Client: The target is an acyl carrier protein from Actinomycetes: MDKTELRLDELKRIMRECGAEDAAGLDGDVLDVPFKELGLDSLAVMEIGARVERDYGVEMPDDVMDKLQTPRETLDFVNHRLPAA

The starting design is an antibody Fv: VH: QVQLVQSGAEVKKPGASVKVSCKASGYTFTDYAMHWVRQAPGQGLEWIGWILLPDVFTYYNQKFKNRVTMTRDTSTSTAYMELSRLRSEDTAVYYCAREGKSGGNNILGLDIWGQGTTLTVSS VL: DIQMTQSPSSLSASVGDRVTITCKASQSVNSRGVNLLNWYQQKPGKAPKLLIYAASNLQSGVPSRFSGSGSGTDFTLTISPVQAEDFATYYCQQGNYDPYTFGAGTKLELK

Folding the sequences together gives this model.
Amino acid sequence: MDKTELRLDELKRIMRECGAEDAAGLDGDVLDVPFKELGLDSLAVMEIGARVERDYGVEMPDDVMDKLQTPRETLDFVNHRLPAA
Amino acid sequence: QVQLVQSGAEVKKPGASVKVSCKASGYTFTDYAMHWVRQAPGQGLEWIGWILLPDVFTYYNQKFKNRVTMTRDTSTSTAYMELSRLRSEDTAVYYCAREGKSGGNNILGLDIWGQGTTLTVSS
Amino acid sequence: DIQMTQSPSSLSASVGDRVTITCKASQSVNSRGVNLLNWYQQKPGKAPKLLIYAASNLQSGVPSRFSGSGSGTDFTLTISPVQAEDFATYYCQQGNYDPYTFGAGTKLELK
Repeated sequence: MDKTELRLDELKRIMRECGAEDAAGLDGDVLDVPFKELGLDSLAVMEIGARVERDYGVEMPDDVMDKLQTPRETLDFVNHRLPAA
Repeated sequence: QVQLVQSGAEVKKPGASVKVSCKASGYTFTDYAMHWVRQAPGQGLEWIGWILLPDVFTYYNQKFKNRVTMTRDTSTSTAYMELSRLRSEDTAVYYCAREGKSGGNNILGLDIWGQGTTLTVSS
Repeated sequence: DIQMTQSPSSLSASVGDRVTITCKASQSVNSRGVNLLNWYQQKPGKAPKLLIYAASNLQSGVPSRFSGSGSGTDFTLTISPVQAEDFATYYCQQGNYDPYTFGAGTKLELK
């Protein structure tokens, strides 16, 4: 685990792998678009959280996952928890 | 100079609410998470929660989840913590504290603290 | 929640002494090679002041007589030599898990 920042392009890749159908939703500025509007249901969002937890070593408790509604919130939470190297 | 200045002491009765302010200066307010920590008389430190400041994203210690609300006003660089349904056990000094950074990443530790706000809850 | 056990709860020292305070976490606070363990100093009536972050990094403006060491679950704050202004209560804190948790404190008193 040598990643020091979760970037939007990597989060988009994870979102695509966890079931977002792409259409116009992911190719533009999606930072403030709720996951639900990007075609990601709550199961997909939980899978995104599990993938991020595995890849970045950031604990993603269920109560955090329930509150994360947008890519921006996800990036902000995860990057807040990544420690200075 | 980086500084957090808190509102003054409060005296409340059980069942009331309190809202404590924390005004930041000397740094970019929204770049750093803000935490709240309390200390009952003669006791150690107890973490209440944190708030991310560009967008209001909060995480509360489960002990306080139903009674605490953290907010902020970016135009005045001020964070707020409101604690409701006060009990005598809530008597404590309440601190705001900034989460520090090193090299652009968070240190997951509290580098700048406000002076504290004393809350007394008594019947 | 991660329990943080500090020892001793208090100790007495003279100016010039070497003092060691320990902190033990109930589970590892290492995240990706970084030990998320911090040390604070608190004097009566004052807010805590950060001394050490990530187990061993000295916070800016903190004298080099303060040092931290340890990894995983076991950590040490060392003050050498103790100065008159160092008589205070010291807290460890882990930042690897929410909620952040603190040790109960170690009071350093003048002998």

How does it sit?

Consultant: Its heavy chain (HC) lays CDR-H2 against target helices spanning D63 to H80, while CDR-H3 and the light chain (LC) surround H80 to A84. All structures and outcomes here are computed rather than measured. Numbering is sequential along each chain, and residues without an HC or LC label are the target's.

Client: What does LC D to A at position 98 do?

Consultant: LC D98 forms a salt bridge with R81. The mutation is a predicted loss. No reliable pose emerges, but losing that charge pair is the likely cause.

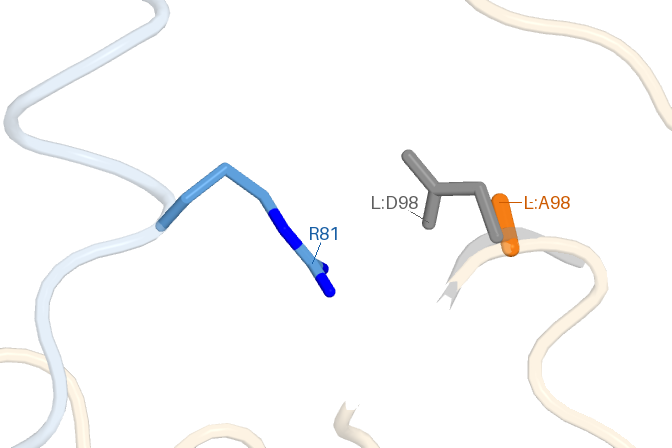
LC D to A at position 98 is overlaid on the parent pose near R81, with the old side chain gray, the new orange and the target blue. In every panel, a dashed line is a polar contact in that particular model; the text counts only contacts that most of the models share.

Client: How about HC N to D at position 105 with LC R to L at position 32?

Consultant: HC N105 rests against A84; LC R32 touches Y56 and hydrogen-bonds to the K3 backbone. This variant underperforms in silico. Its placement is uncertain, and neither mutation can be blamed individually.

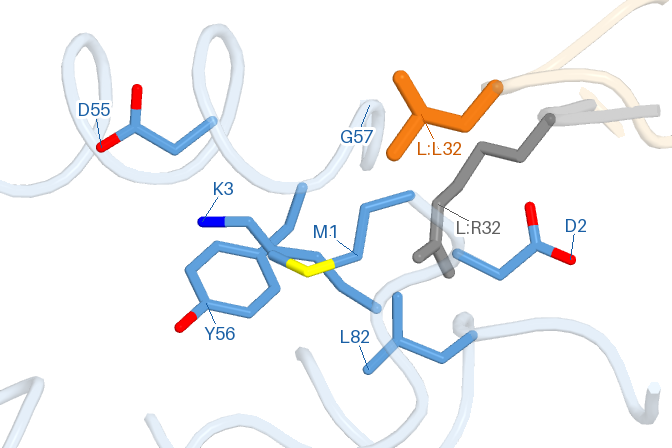
LC R to L at position 32 is shown near D2, K3 and Y56.

Client: And HC D to S at position 55?

Consultant: HC D55 makes a salt bridge with R72 but lies near the negatively charged D76. Serine is expected to help, and joins the parent sequence, the design carried forward. It contacts R72 and E73 and hydrogen-bonds to D76 through both backbone and side chain. Trading repulsion for hydrogen bonds probably outweighs the lost salt bridge.

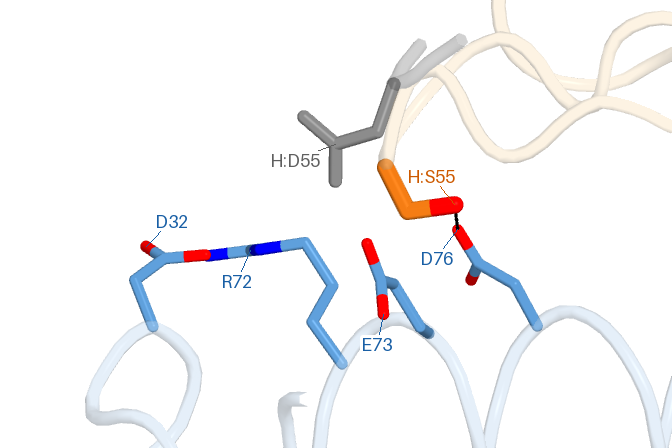
HC D to S at position 55 is shown with R72, E73 and D76.

Client: What about HC L to Q at position 108 with LC D to W at position 98?

Consultant: HC L108 lies against H80, R81 and P83, while LC D98 pairs with R81. The predicted loss is large. Glutamine hydrogen-bonds to the H80 backbone and tryptophan meets F77 and R81, apparently poor compensation for the leucine packing and salt bridge.

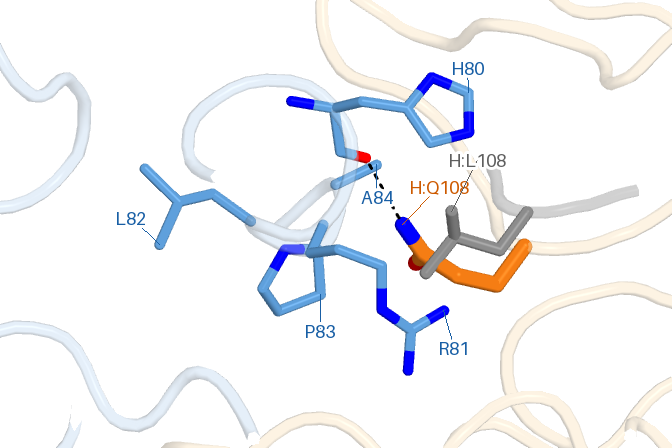
HC L to Q at position 108 is shown with H80, R81 and P83.

Client: Take HC V to G at position 56 with HC L to R at position 108.

Consultant: HC V56 has no lasting target contact; HC L108 touches H80, R81 and P83. The pair outperforms in silico, and both enter the parent sequence. The pose shifts, glycine makes no steady contact, and arginine sits against R81 despite their like charges. These contacts do not explain the gain.

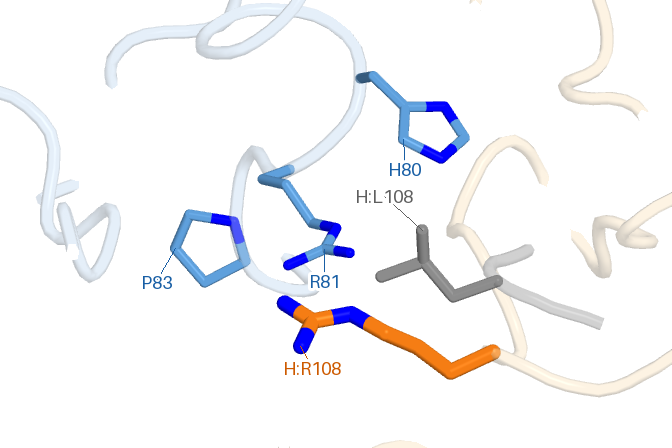
HC L to R at position 108 is shown with H80, R81 and P83.

Client: What of HC Y to D at position 59 with LC S to Q at position 31?

Consultant: HC Y59 covers D63 and V64 and hydrogen-bonds to D63; LC S31 only grazes E59. This is expected to hurt badly. Glutamine reaches P83 and the G57 and R81 backbones, but aspartate gives up the ring's packing and puts negative charge beside D63, a plausible cause.

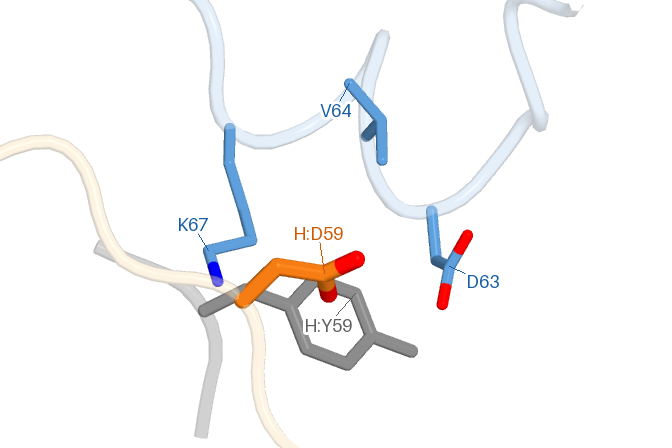
HC Y to D at position 59 is shown with D63, V64 and K67.

Client: And HC R to Q at position 108 with LC Y to W at position 100?

Consultant: HC R108 leans on R81, which LC Y100 just brushes. The prediction is essentially unchanged, so the parent sequence stays. Glutamine hydrogen-bonds to R81 and the H80 backbone, while tryptophan remains peripheral. Why removing a like-charge contact brings no gain is unclear.

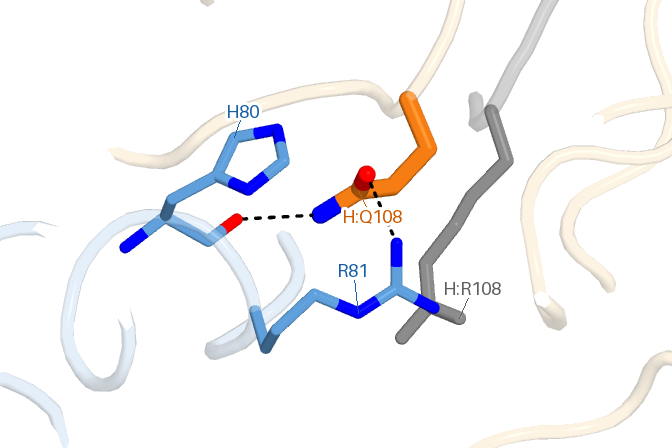
HC R to Q at position 108 is shown with H80 and R81.

Client: How does HC Y to F at position 59 fare with HC N to I at position 106?

Consultant: HC Y59 hydrogen-bonds to D63, and HC N106 to the side chain and backbone of H80. The variant underperforms sharply in silico. Phenylalanine still covers D63 and V64, and isoleucine touches H80, but those hydrogen bonds disappear. At least one of the polar groups probably matters.

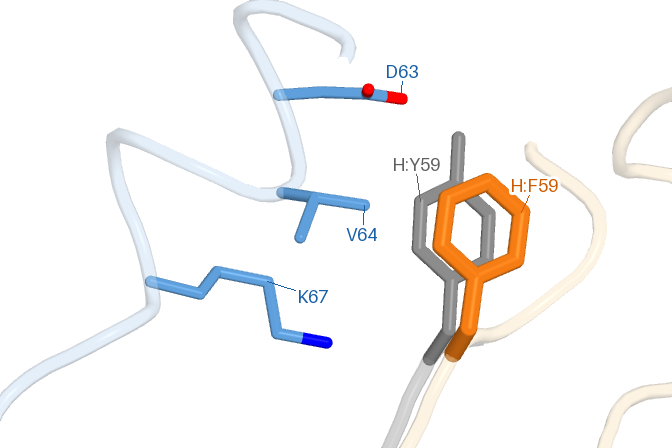
HC Y to F at position 59 is shown with D63, V64 and K67.

Client: Consider HC W to Q at position 50 with LC R to I at position 32.

Consultant: HC W50 sits against F77; LC R32 contacts G57 and P83, hydrogen-bonding to the G57 backbone. A large predicted loss follows. Glutamine only skims H80 and R81, while isoleucine keeps the packing without the hydrogen bond. Losing the aromatic contact, that bond or both could be responsible.

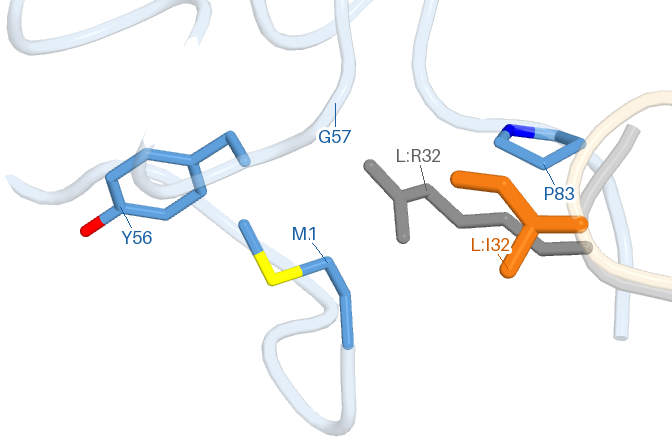
LC R to I at position 32 is shown near G57 and P83, with the parent overlaid on the new pose.

Client: What about HC F to R at position 57 with HC Y to H at position 59?

Consultant: HC F57 nestles among V64, K67, L68, E73 and F77, and HC Y59 meets D63 and V64. The pair is expected to hurt greatly. There is no trustworthy pose, though arginine's charge plausibly suits that partly hydrophobic patch poorly.

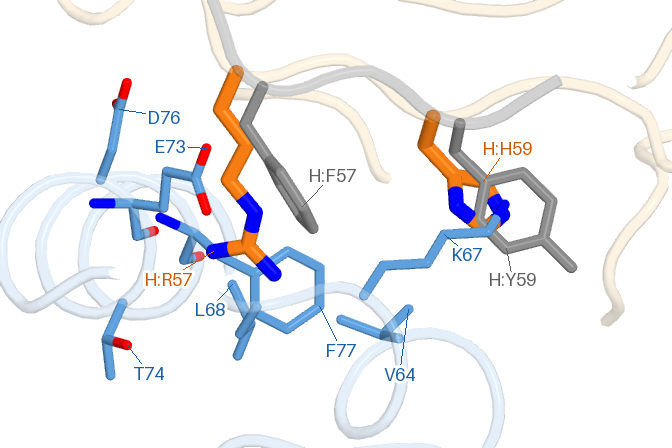
HC F to R at position 57 and HC Y to H at position 59 are overlaid on the parent pose near V64, L68 and F77.

Client: And LC S to F at position 31?

Consultant: LC S31 has only a glancing contact with E59. The result is about level in silico, and the parent sequence stands. The pose shifts and the ring settles against G57, V58, L82 and P83, so added contact need not bring a gain.

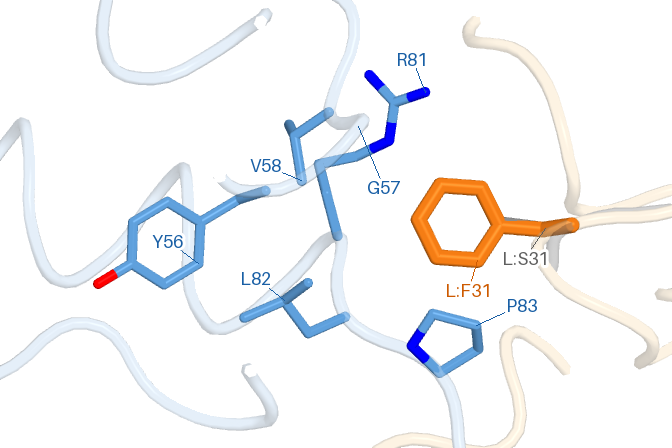
LC S to F at position 31 is shown near G57, V58, L82 and P83, with the parent overlaid on the new pose.

Client: What does HC S to K at position 55 do with HC F to W at position 57?

Consultant: HC S55 hydrogen-bonds to D76, and HC F57 occupies the patch around L68 and F77. The predicted loss is severe, with no dependable pose. Both replacements are larger, so crowding is possible.

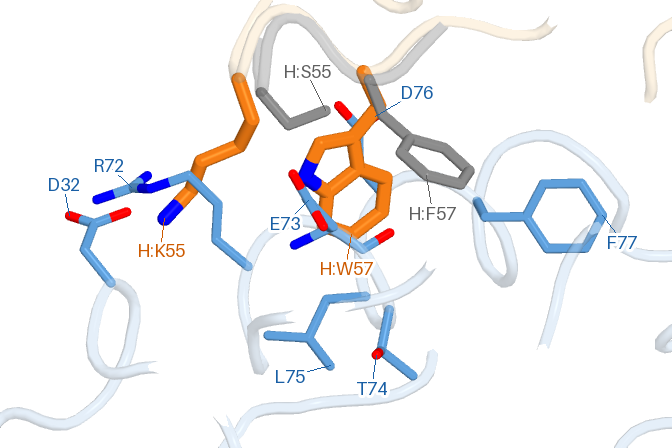
HC S to K at position 55 and HC F to W at position 57 are overlaid on the parent pose near E73, D76 and F77.

Client: What if LC S to F at position 31 comes with HC R to L at position 108?

Consultant: LC S31 grazes E59, and HC R108 lies against the like-charged R81. Together the mutations give a predicted gain, and both join the parent sequence. In a shifted pose, leucine covers H80 and P83, and phenylalanine meets G57, V58, L82 and P83. Since phenylalanine alone is neutral, leucine appears to make the difference in this setting, perhaps by replacing repulsion with nonpolar packing.

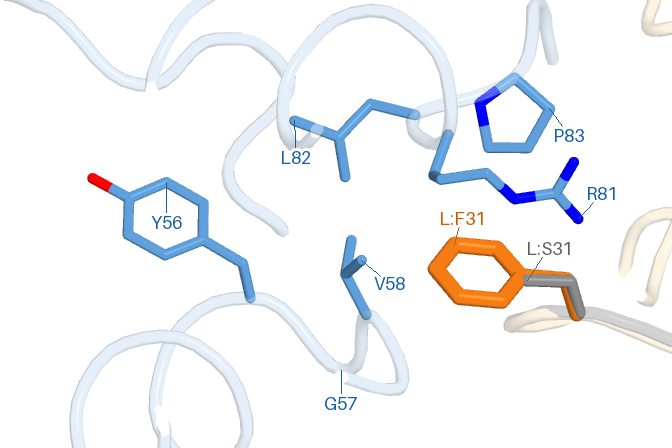
LC S to F at position 31 is shown near V58, L82 and P83, with the preceding design overlaid on the new pose.

Client: How about HC N to D at position 105 with LC R to K at position 32?

Consultant: HC N105 now hydrogen-bonds to the T4 and L82 backbones, and LC R32 to those of K3 and Y56. This underperforms heavily in silico. Aspartate scarcely reaches A84, and lysine bonds to the G57 backbone instead. At least one of the original hydrogen-bonding groups seems hard to replace.

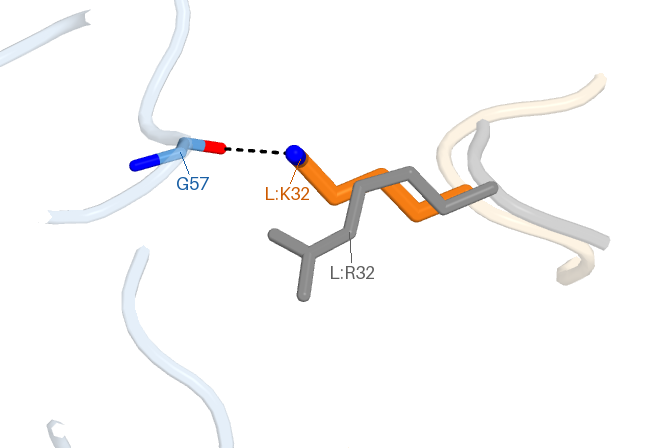
LC R to K at position 32 is shown near G57, with the parent overlaid on the new pose.

Client: And HC H to K at position 35 with HC N to Y at position 105?

Consultant: HC H35 brushes H80; HC N105 touches P83 and A84 besides its backbone partners. The pair is expected to hurt substantially. Lysine makes no steady contact and tyrosine keeps only A84, so lost hydrogen bonds may contribute.

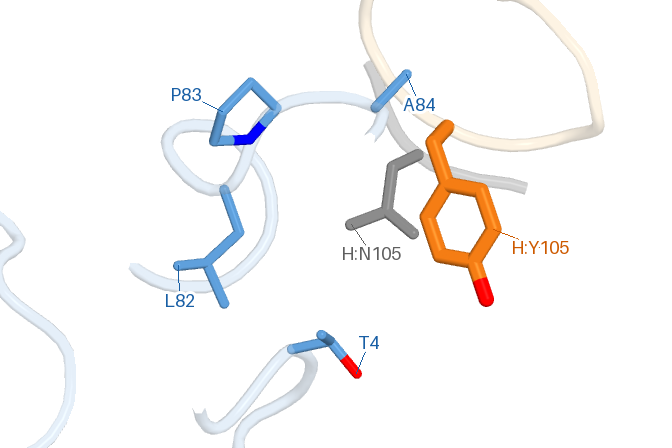
HC N to Y at position 105 is shown with T4, L82, P83 and A84.

Client: What of HC S to D at position 55 with LC G to A at position 95?

Consultant: HC S55 hydrogen-bonds to D76, and the LC G95 backbone to R81. The predicted loss is large. Alanine keeps its bond, while aspartate loses those to D76 and faces the acidic E73 and D76, making repulsion the likelier explanation.

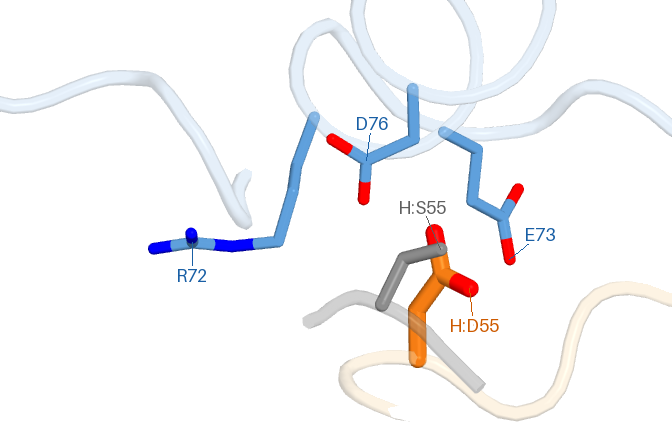
HC S to D at position 55 is shown with R72, E73 and D76.

Client: Which design comes out best?

Consultant: The one with HC S55, HC G56 and LC F31, which far outperforms the start in silico: VH: QVQLVQSGAEVKKPGASVKVSCKASGYTFTDYAMHWVRQAPGQGLEWIGWILLPSGFTYYNQKFKNRVTMTRDTSTSTAYMELSRLRSEDTAVYYCAREGKSGGNNILGLDIWGQGTTLTVSS VL: DIQMTQSPSSLSASVGDRVTITCKASQSVNFRGVNLLNWYQQKPGKAPKLLIYAASNLQSGVPSRFSGSGSGTDFTLTISPVQAEDFATYYCQQGNYDPYTFGAGTKLELK

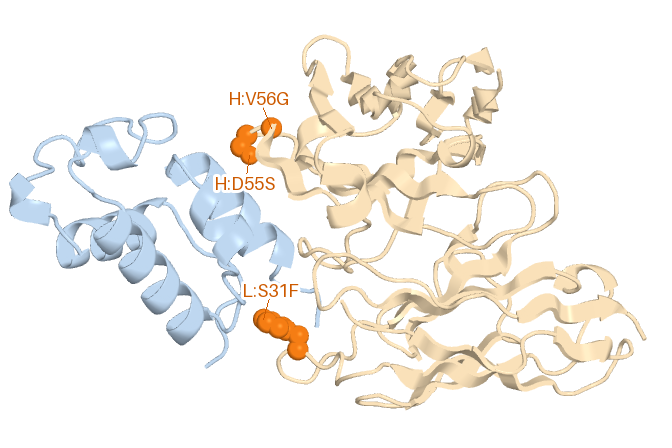
The final complex shows the target pale blue, the binder pale orange and side chains differing from the start as orange spheres.

Client: What does this target want from a binder?

Consultant: Along the helices, the predictions favor a small, neutral hydrogen-bonding residue at HC 55, aromatic HC W50 and HC F57 against F77, and HC Y59 bonding to D63. Near the C-terminus, they favor nonpolar HC L108 together with LC F31 around P83, acidic LC D98 opposite R81, and hydrogen bonds to the target backbone from HC N105, HC N106 and LC R32. They disfavor acids facing D63 or D76, extra bulk at HC 55 and HC 57, and trading polar bonds for packing alone. Many of these preferences rest on paired mutations, so individual contributions remain uncertain.